Researcher: This site on the ribonuclease P protein component of Mesorhizobium japonicum mixes many arginines and lysines with exposed hydrophobic side chains. How should a helical minibinder meet a surface that is both charged and greasy?

The target is: MGQNPKRLLKRAEFLAVRRGEKRRGRFFLVEVLDRGDGGVPRVGYTVTKKVGNAVVRNRVRRRLKEAVRVHAADDMVPGNDYVIVGRDDALRAPFGQLKAELSRRFRGTR

The starting binder is: SERERLRRELEELLDDIEDAIDAIEGGEFAELWSTLDQAEKVAKRMSPRNRRRVERLIERIDDVSPADRGEFRRLLKELFDVVREEEAQ

Predicted complex (target, then binder):
């Protein structure tokens, strides 16, 4: 059954994830931190300025949030915090590819 | 020139602050934190008075409870005003 991740809210939490593992995908970067507590995963979203103006960045952010909501959240690891950094290719990426790539980055490499 | 490059960055920062205010209304805080990181970097090239004002506002924003969206909005509007003052110089 799927997970309902929480949002990263505090600056210290966001900064801690920034120093964590980087999992580069084709359309985005996923930064990952294992809190070590096995608790509910948390997620934050940002978009690089190279993607475009505020309207374009909001659209990319919305696409990433939806991809997580409908599918990829199931692959988030308990106790992990994630920050998804949308990049220029994310705007035009086919939605199915966004979902699949997010799922892979949430599971990690093995 | 250095001043014209700064002015363009201040314009962009103003847009980012407005975006952060809108994003907080929807519960998205990562964009806020990215905006504050940018503000800290740009502040180093502002007038000494406005640099101190920006730095103090960022410290205050760091301490706001996530549930208090009104306080975030108020402080971000103050930050916007300081950045706009700097741009107008």
């Amino acid at each position: 059954m799927g997970q309902n991740p929480k949002r990263l809210l505090k600056r210290a939490e966001f900064l801690a994830v920034r120093r964590g593992e980087k999992r580069r995908g084709r359309f985005f970067l996923v930064e990952v931190l294992d809190r070590g507590d096995g608790g509910v995963p948390r997620v934050g979203y940002t978009v690089t300025k190279k993607v475009g103006n505020a309207v374009v960045r909001n659209r990319v952010r919305r696409r990433l949030k939806e991809a997580v909501r409908v599918h990829a959240a199931d692959d988030m690891v308990p106790g992990n915090d994630y920050v998804i950094v949308g990049r220029d290719d994310a705007l035009r990426a086919p939605f199915g590819q966004l979902k699949a790539e997010l799922s892979r980055r949430f599971r990690g490499t093995r | 020139s250095e001043r014209e490059r700064l002015r363009r960055e201040l314009e962009e920062l103003l847009d980012d602050i407005e975006d952060a205010i809108d994003a907080i209304e929807g519960g998205e805080f990562a964009e806020l934190w990215s905006t504050l990181d940018q503000a800290e970097k740009v502040a180093k090239r502002m007038s000494p008075r406005n640099r101190r004002r920006v730095e103090r506002l960022i410290e205050r924003i760091d301490d706001v409870s996530p549930a208090d969206r009104g306080e975030f909005r108020r402080l971000l509007k103050e930050l916007f005003d300081v950045v706009r003052e700097e741009e107008a110089q």

Modeller: We can compare mutations of the binder, each against the working design, the best so far. All structures and changes in binding here are computed, not measured.

Researcher: What does Ser34→Phe do in helix 2?

Modeller: It is predicted to be neutral and is not kept. Serine only grazes target Phe14 and Thr46, while the ring rests against Phe14 and Arg18, so added contact need not bring a gain.

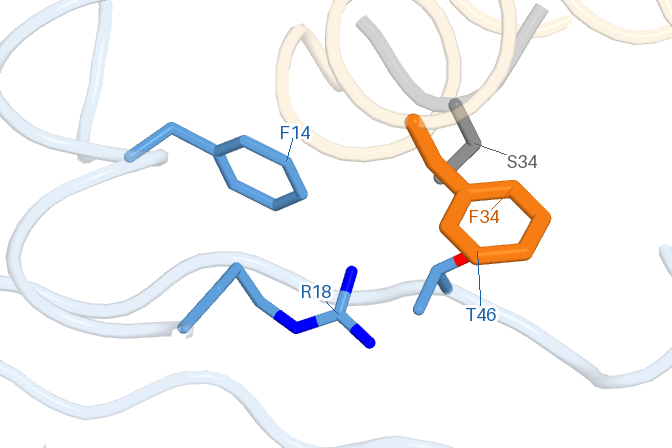
Ser34→Phe, with the old side chain gray, the new one orange, and target Phe14, Arg18 and Thr46 blue. These views use one predicted model apiece and draw its polar contacts as dashes; the discussion ignores those that don't recur across predictions.

Researcher: And Ala30→Met, in the same helix?

Modeller: Predicted binding is about the same, so alanine stays. It already sits against target Phe14, Gly44 and Tyr45. Methionine also reaches Thr46 and Val83, to no evident advantage.

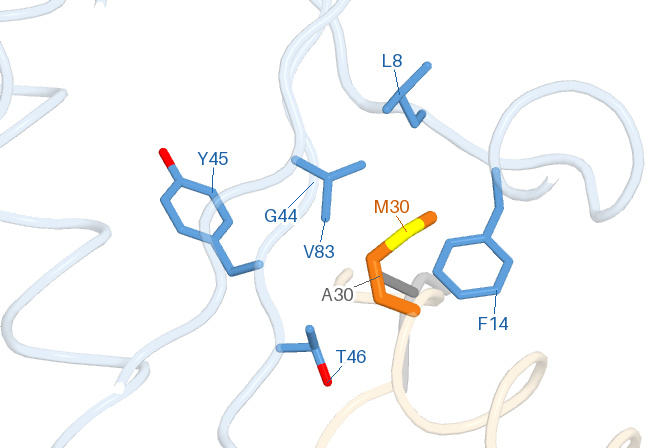
Ala30→Met with target Phe14, Gly44, Tyr45, Thr46 and Val83.

Researcher: What about Glu28→Val, in the loop before that helix?

Modeller: It underperforms in silico and is dropped. Glutamate forms salt bridges with target Arg7 and Lys65, whereas the valine design cannot be placed reliably. Valine probably has neither the charge nor the reach to engage those residues.

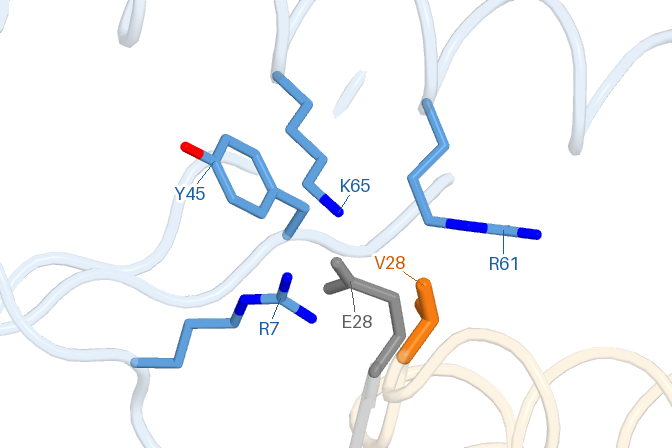
Glu28→Val with target Arg7, Tyr45, Arg61 and Lys65.

Researcher: How does Trp33→Asp fare?

Modeller: Predicted binding is far weaker, so tryptophan stays. From helix 2, it hydrogen-bonds to the backbone of target Leu9 and lies against Leu9, Lys10, Arg11 and Phe14. Aspartate yields no trustworthy arrangement, suggesting that a complementary charge cannot replace the broad ring.

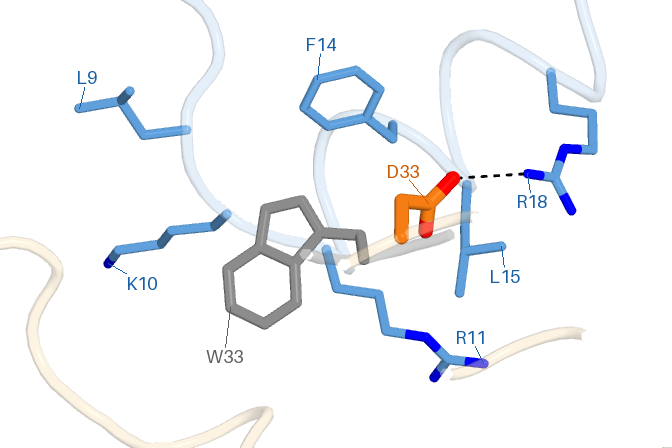
Trp33→Asp with target Leu9, Lys10, Arg11 and Phe14.

Researcher: And Glu31→Gln, also in helix 2?

Modeller: It is superior by the score and becomes the working design. Glutamate has a salt bridge to target Arg61 and a hydrogen bond to Thr46. Glutamine hydrogen-bonds to both and to the Val47 backbone. Its amide can donate hydrogen bonds as well as accept them, which may suit this strand. Binder Asp15 also gains a salt bridge to target Arg57.

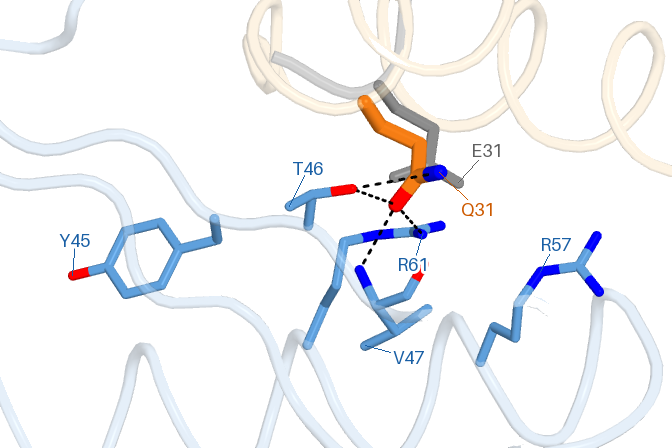
Glu31→Gln with target Thr46, Val47, Arg57 and Arg61.

Researcher: What comes of Ser34→Ala?

Modeller: The designs are level by the score, and serine remains. Either side chain only brushes the target around Phe14, and binder Gln31 loses its hydrogen bond to target Thr46 without apparent cost.

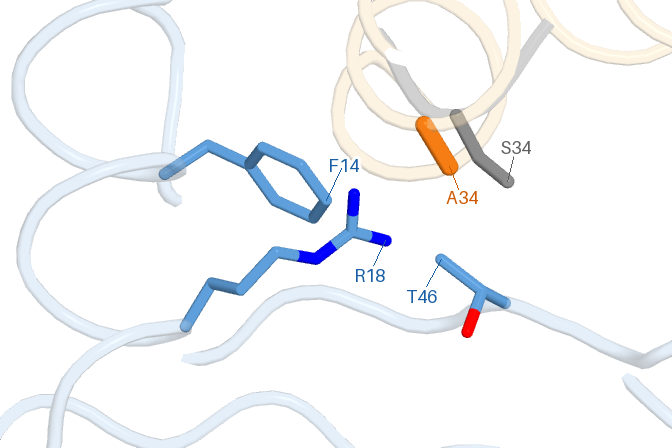
Ser34→Ala with target Phe14, Arg18 and Thr46.

Researcher: What about Phe72→Ile, in helix 4?

Modeller: It is predicted to be neutral and is set aside. Neither residue makes lasting contact with the target.

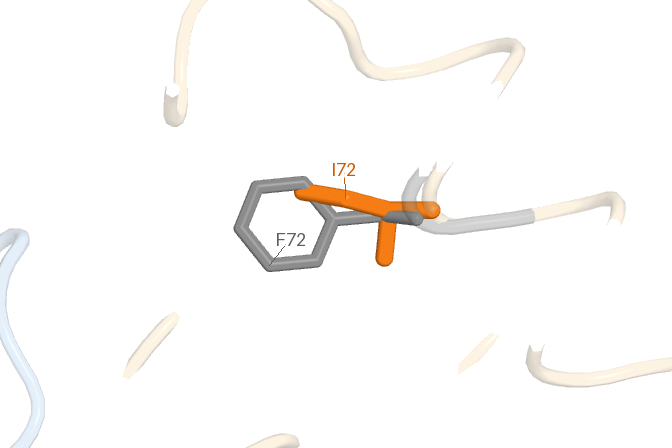
Phe72→Ile, with no target residue near enough to draw.

Researcher: And Asp37→Val, in helix 2?

Modeller: This outperforms the working design in silico and is kept. Aspartate, paired with target Arg11 at the start, now scarcely reaches it. Valine lightly touches target Phe14, Leu15 and Arg18, while binder Gln31 loses its hydrogen bond to target Thr46. A nonpolar residue may suit this patch, though such faint contacts are thin evidence.

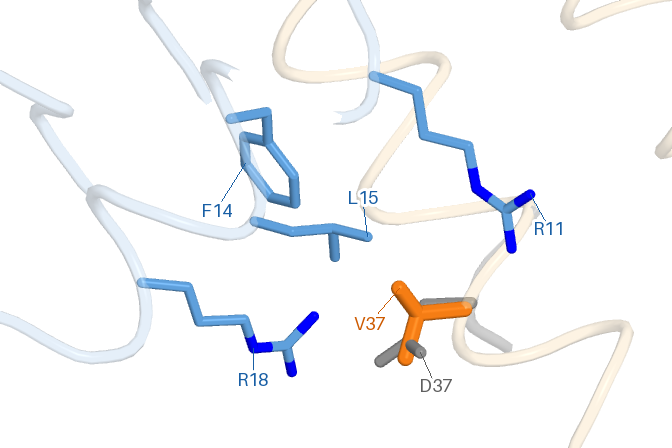
Asp37→Val with target Arg11, Phe14, Leu15 and Arg18.

Researcher: What does Val64→Ala do, in the loop after helix 3?

Modeller: It is predicted to be deleterious, so valine stays. Neither residue steadily contacts the target, leaving the loss unexplained. Valine may support the binder's own fold.

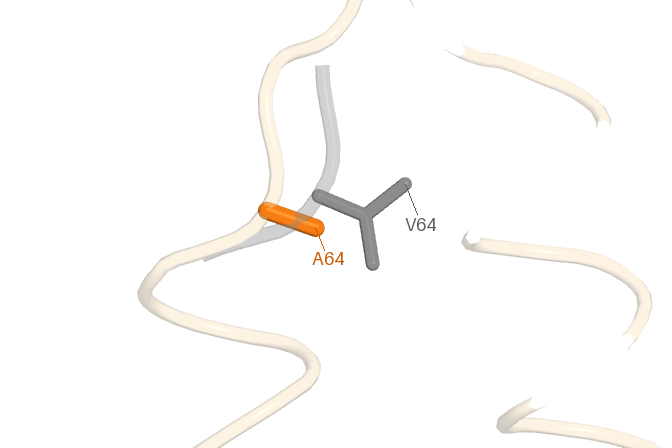
Val64→Ala, with no target residue near enough to draw.

Researcher: How about Ala30→Asp + Gln31→Val + Asp62→Glu?

Modeller: That design is far inferior by the score and is discarded. Beforehand, Ala30 nestles against target Phe14 and Gly44, Gln31 bonds to target Val47 and Arg61, and Asp62, in helix 3, leans on target Arg11. Afterwards no dependable complex emerges. Burying a charge or losing the amide could be responsible, but the effects cannot be separated.

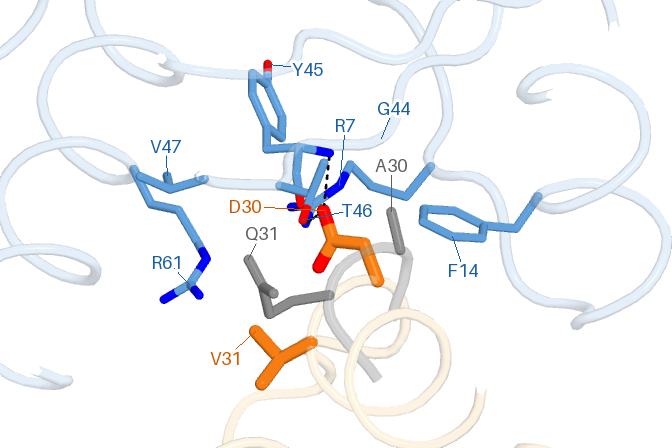
Ala30→Asp + Gln31→Val with target Phe14, Gly44, Val47 and Arg61.

Researcher: And Gly27→Glu?

Modeller: Predicted binding hardly moves, and glycine stays. This loop position only skims target Arg7 with either residue, so the added charge finds no salt bridge.

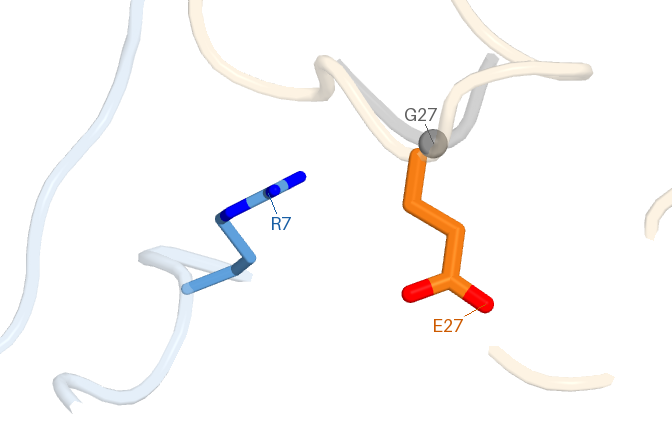
Gly27→Glu with target Arg7.

Researcher: What does Ser34→Phe do in the current working design?

Modeller: It is again predicted to be neutral and is left out. The ring now lies against target Phe14, Thr46 and Thr48, yet does no better than serine's glancing contacts.

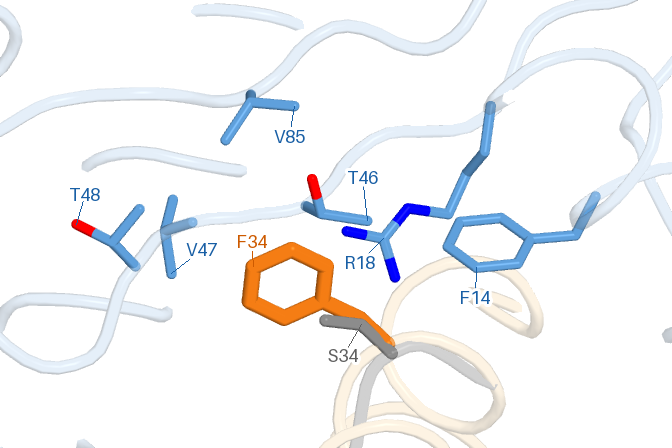
Ser34→Phe with target Phe14, Thr46 and Thr48.

Researcher: What about Phe80→Met, in helix 4?

Modeller: Predicted binding is stronger, and methionine is carried forward. Neither residue holds a contact with the target, so the interface offers no explanation.

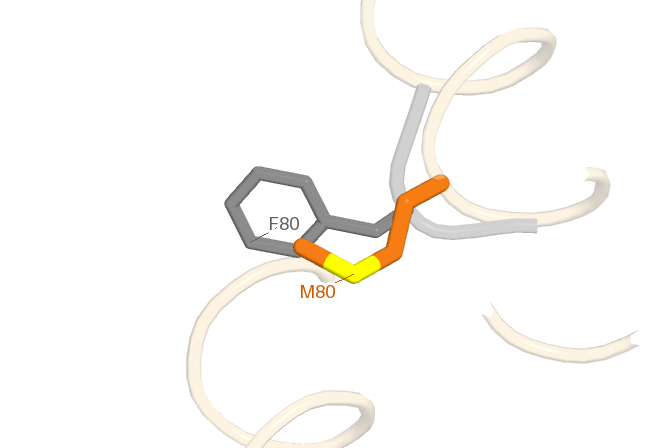
Phe80→Met, with no target residue near enough to draw.

Researcher: And Thr35→Gly, in helix 2?

Modeller: It performs about equally in silico, so threonine remains. Neither residue engages the target steadily. Binder Asp19 and Ser34 lose their packing against target Arg57 and Phe14, respectively, with little consequence.

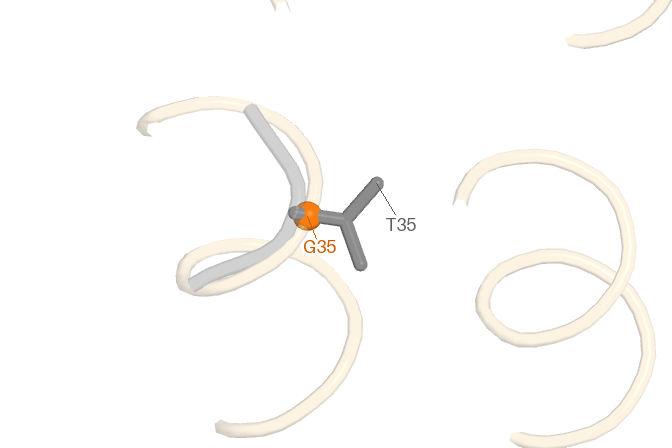
Thr35→Gly, with no target residue near enough to draw.

Researcher: How does Glu28→Trp + Ser34→Ala + Phe72→Ile fare?

Modeller: The combination is predicted to be beneficial, and all three are kept. Position 28 gives up salt bridges to target Arg7 and Lys65 and a hydrogen bond to the Tyr45 backbone. Tryptophan instead spreads across target Arg7, Tyr45, Arg61, Arg62 and Lys65. Binder Gly27 gains a backbone hydrogen bond to target Arg7, while binder Asp15 loses its salt bridge to target Arg57.

Position 34 touches target Phe14 before and after, and position 72 still has no steady contact. Both of those mutations are neutral alone in an earlier working design, and aromatic rings pair well with cationic side chains. Tryptophan is therefore a plausible contributor, but no design isolates it.

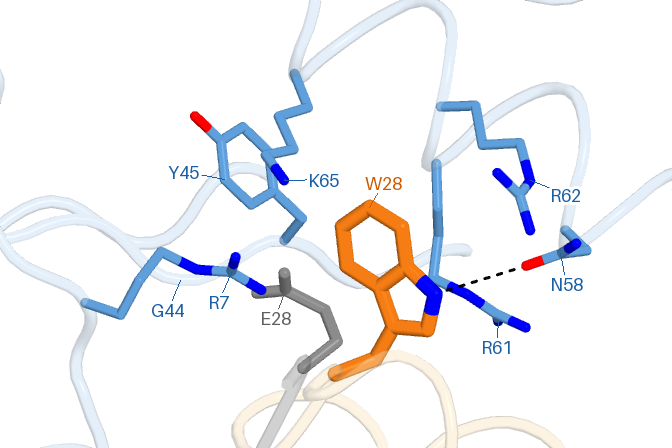
Glu28→Trp with target Arg7, Tyr45, Arg61, Arg62 and Lys65.

Researcher: And Asp19→Ile, in helix 1?

Modeller: It underperforms by a wide margin in silico and is rejected. Aspartate forms salt bridges with target Arg57 and Arg61, whereas isoleucine merely rests against Ala54 and Arg57. Binder Trp28 also loses contact with target Arg61 and Arg62, and binder Gln31 its hydrogen bond to Arg61. Despite some new contacts elsewhere, the carboxylate seems needed to position these arginines.

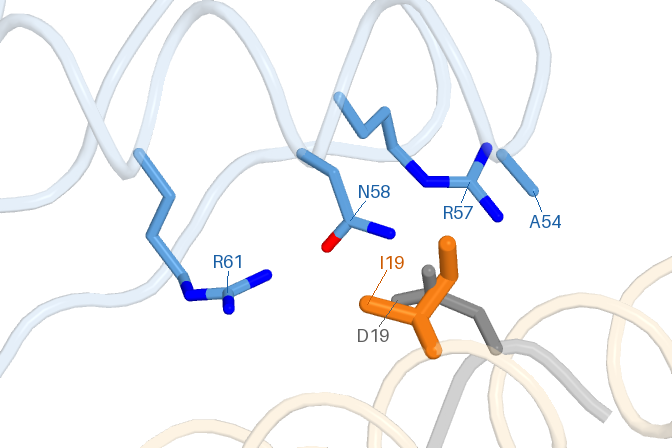
Asp19→Ile with target Ala54, Arg57, Asn58 and Arg61.

Researcher: Which design is best overall?

Modeller: The one carrying Glu28→Trp + Glu31→Gln + Ser34→Ala + Asp37→Val + Phe72→Ile + Phe80→Met. It is far superior to the start by the score, and its interface is modelled with confidence.

Its sequence is: SERERLRRELEELLDDIEDAIDAIEGGWFAQLWATLVQAEKVAKRMSPRNRRRVERLIERIDDVSPADRGEIRRLLKELMDVVREEEAQ

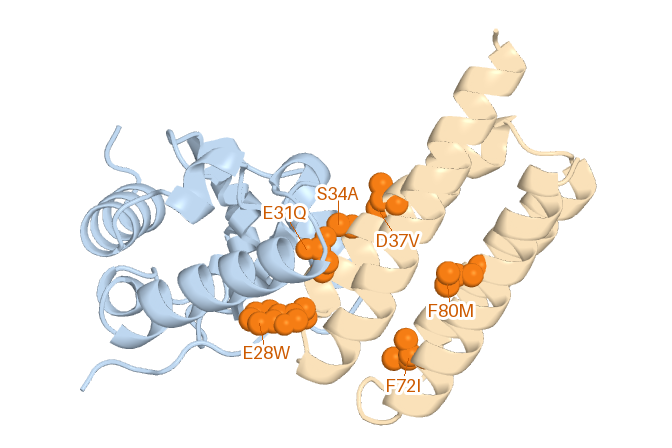
The final complex, with the target pale blue, the binder pale orange, and side chains that differ from the start as orange spheres.

Researcher: So what does this target want from a binder?

Modeller: The predictions favor tryptophan at binder position 33, beside target Arg11 and Phe14, an acid at 19 for target Arg57 and Arg61, and an amide at 31 for Arg61 and the target's Val47 backbone. They favor valine over aspartate at 37 and, for unclear reasons, methionine at 80 and valine at 64. Position 28 appears to need an acid or a broad aromatic ring to meet the target's basic side chains. Binder Glu12 and Asp16 pair with target Lys49, and binder Glu40 with target Arg11, though no mutation tests them.

Alanine suffices at 30 and 34, where extra bulk brings no predicted gain. The changes to avoid are valine at 28, aspartate at 33, isoleucine at 19, and Ala30→Asp + Gln31→Val + Asp62→Glu together. Even on this positive surface, the predictions favor acids where they form well-placed salt bridges, with rings and neutral hydrogen bonds carrying much of the rest.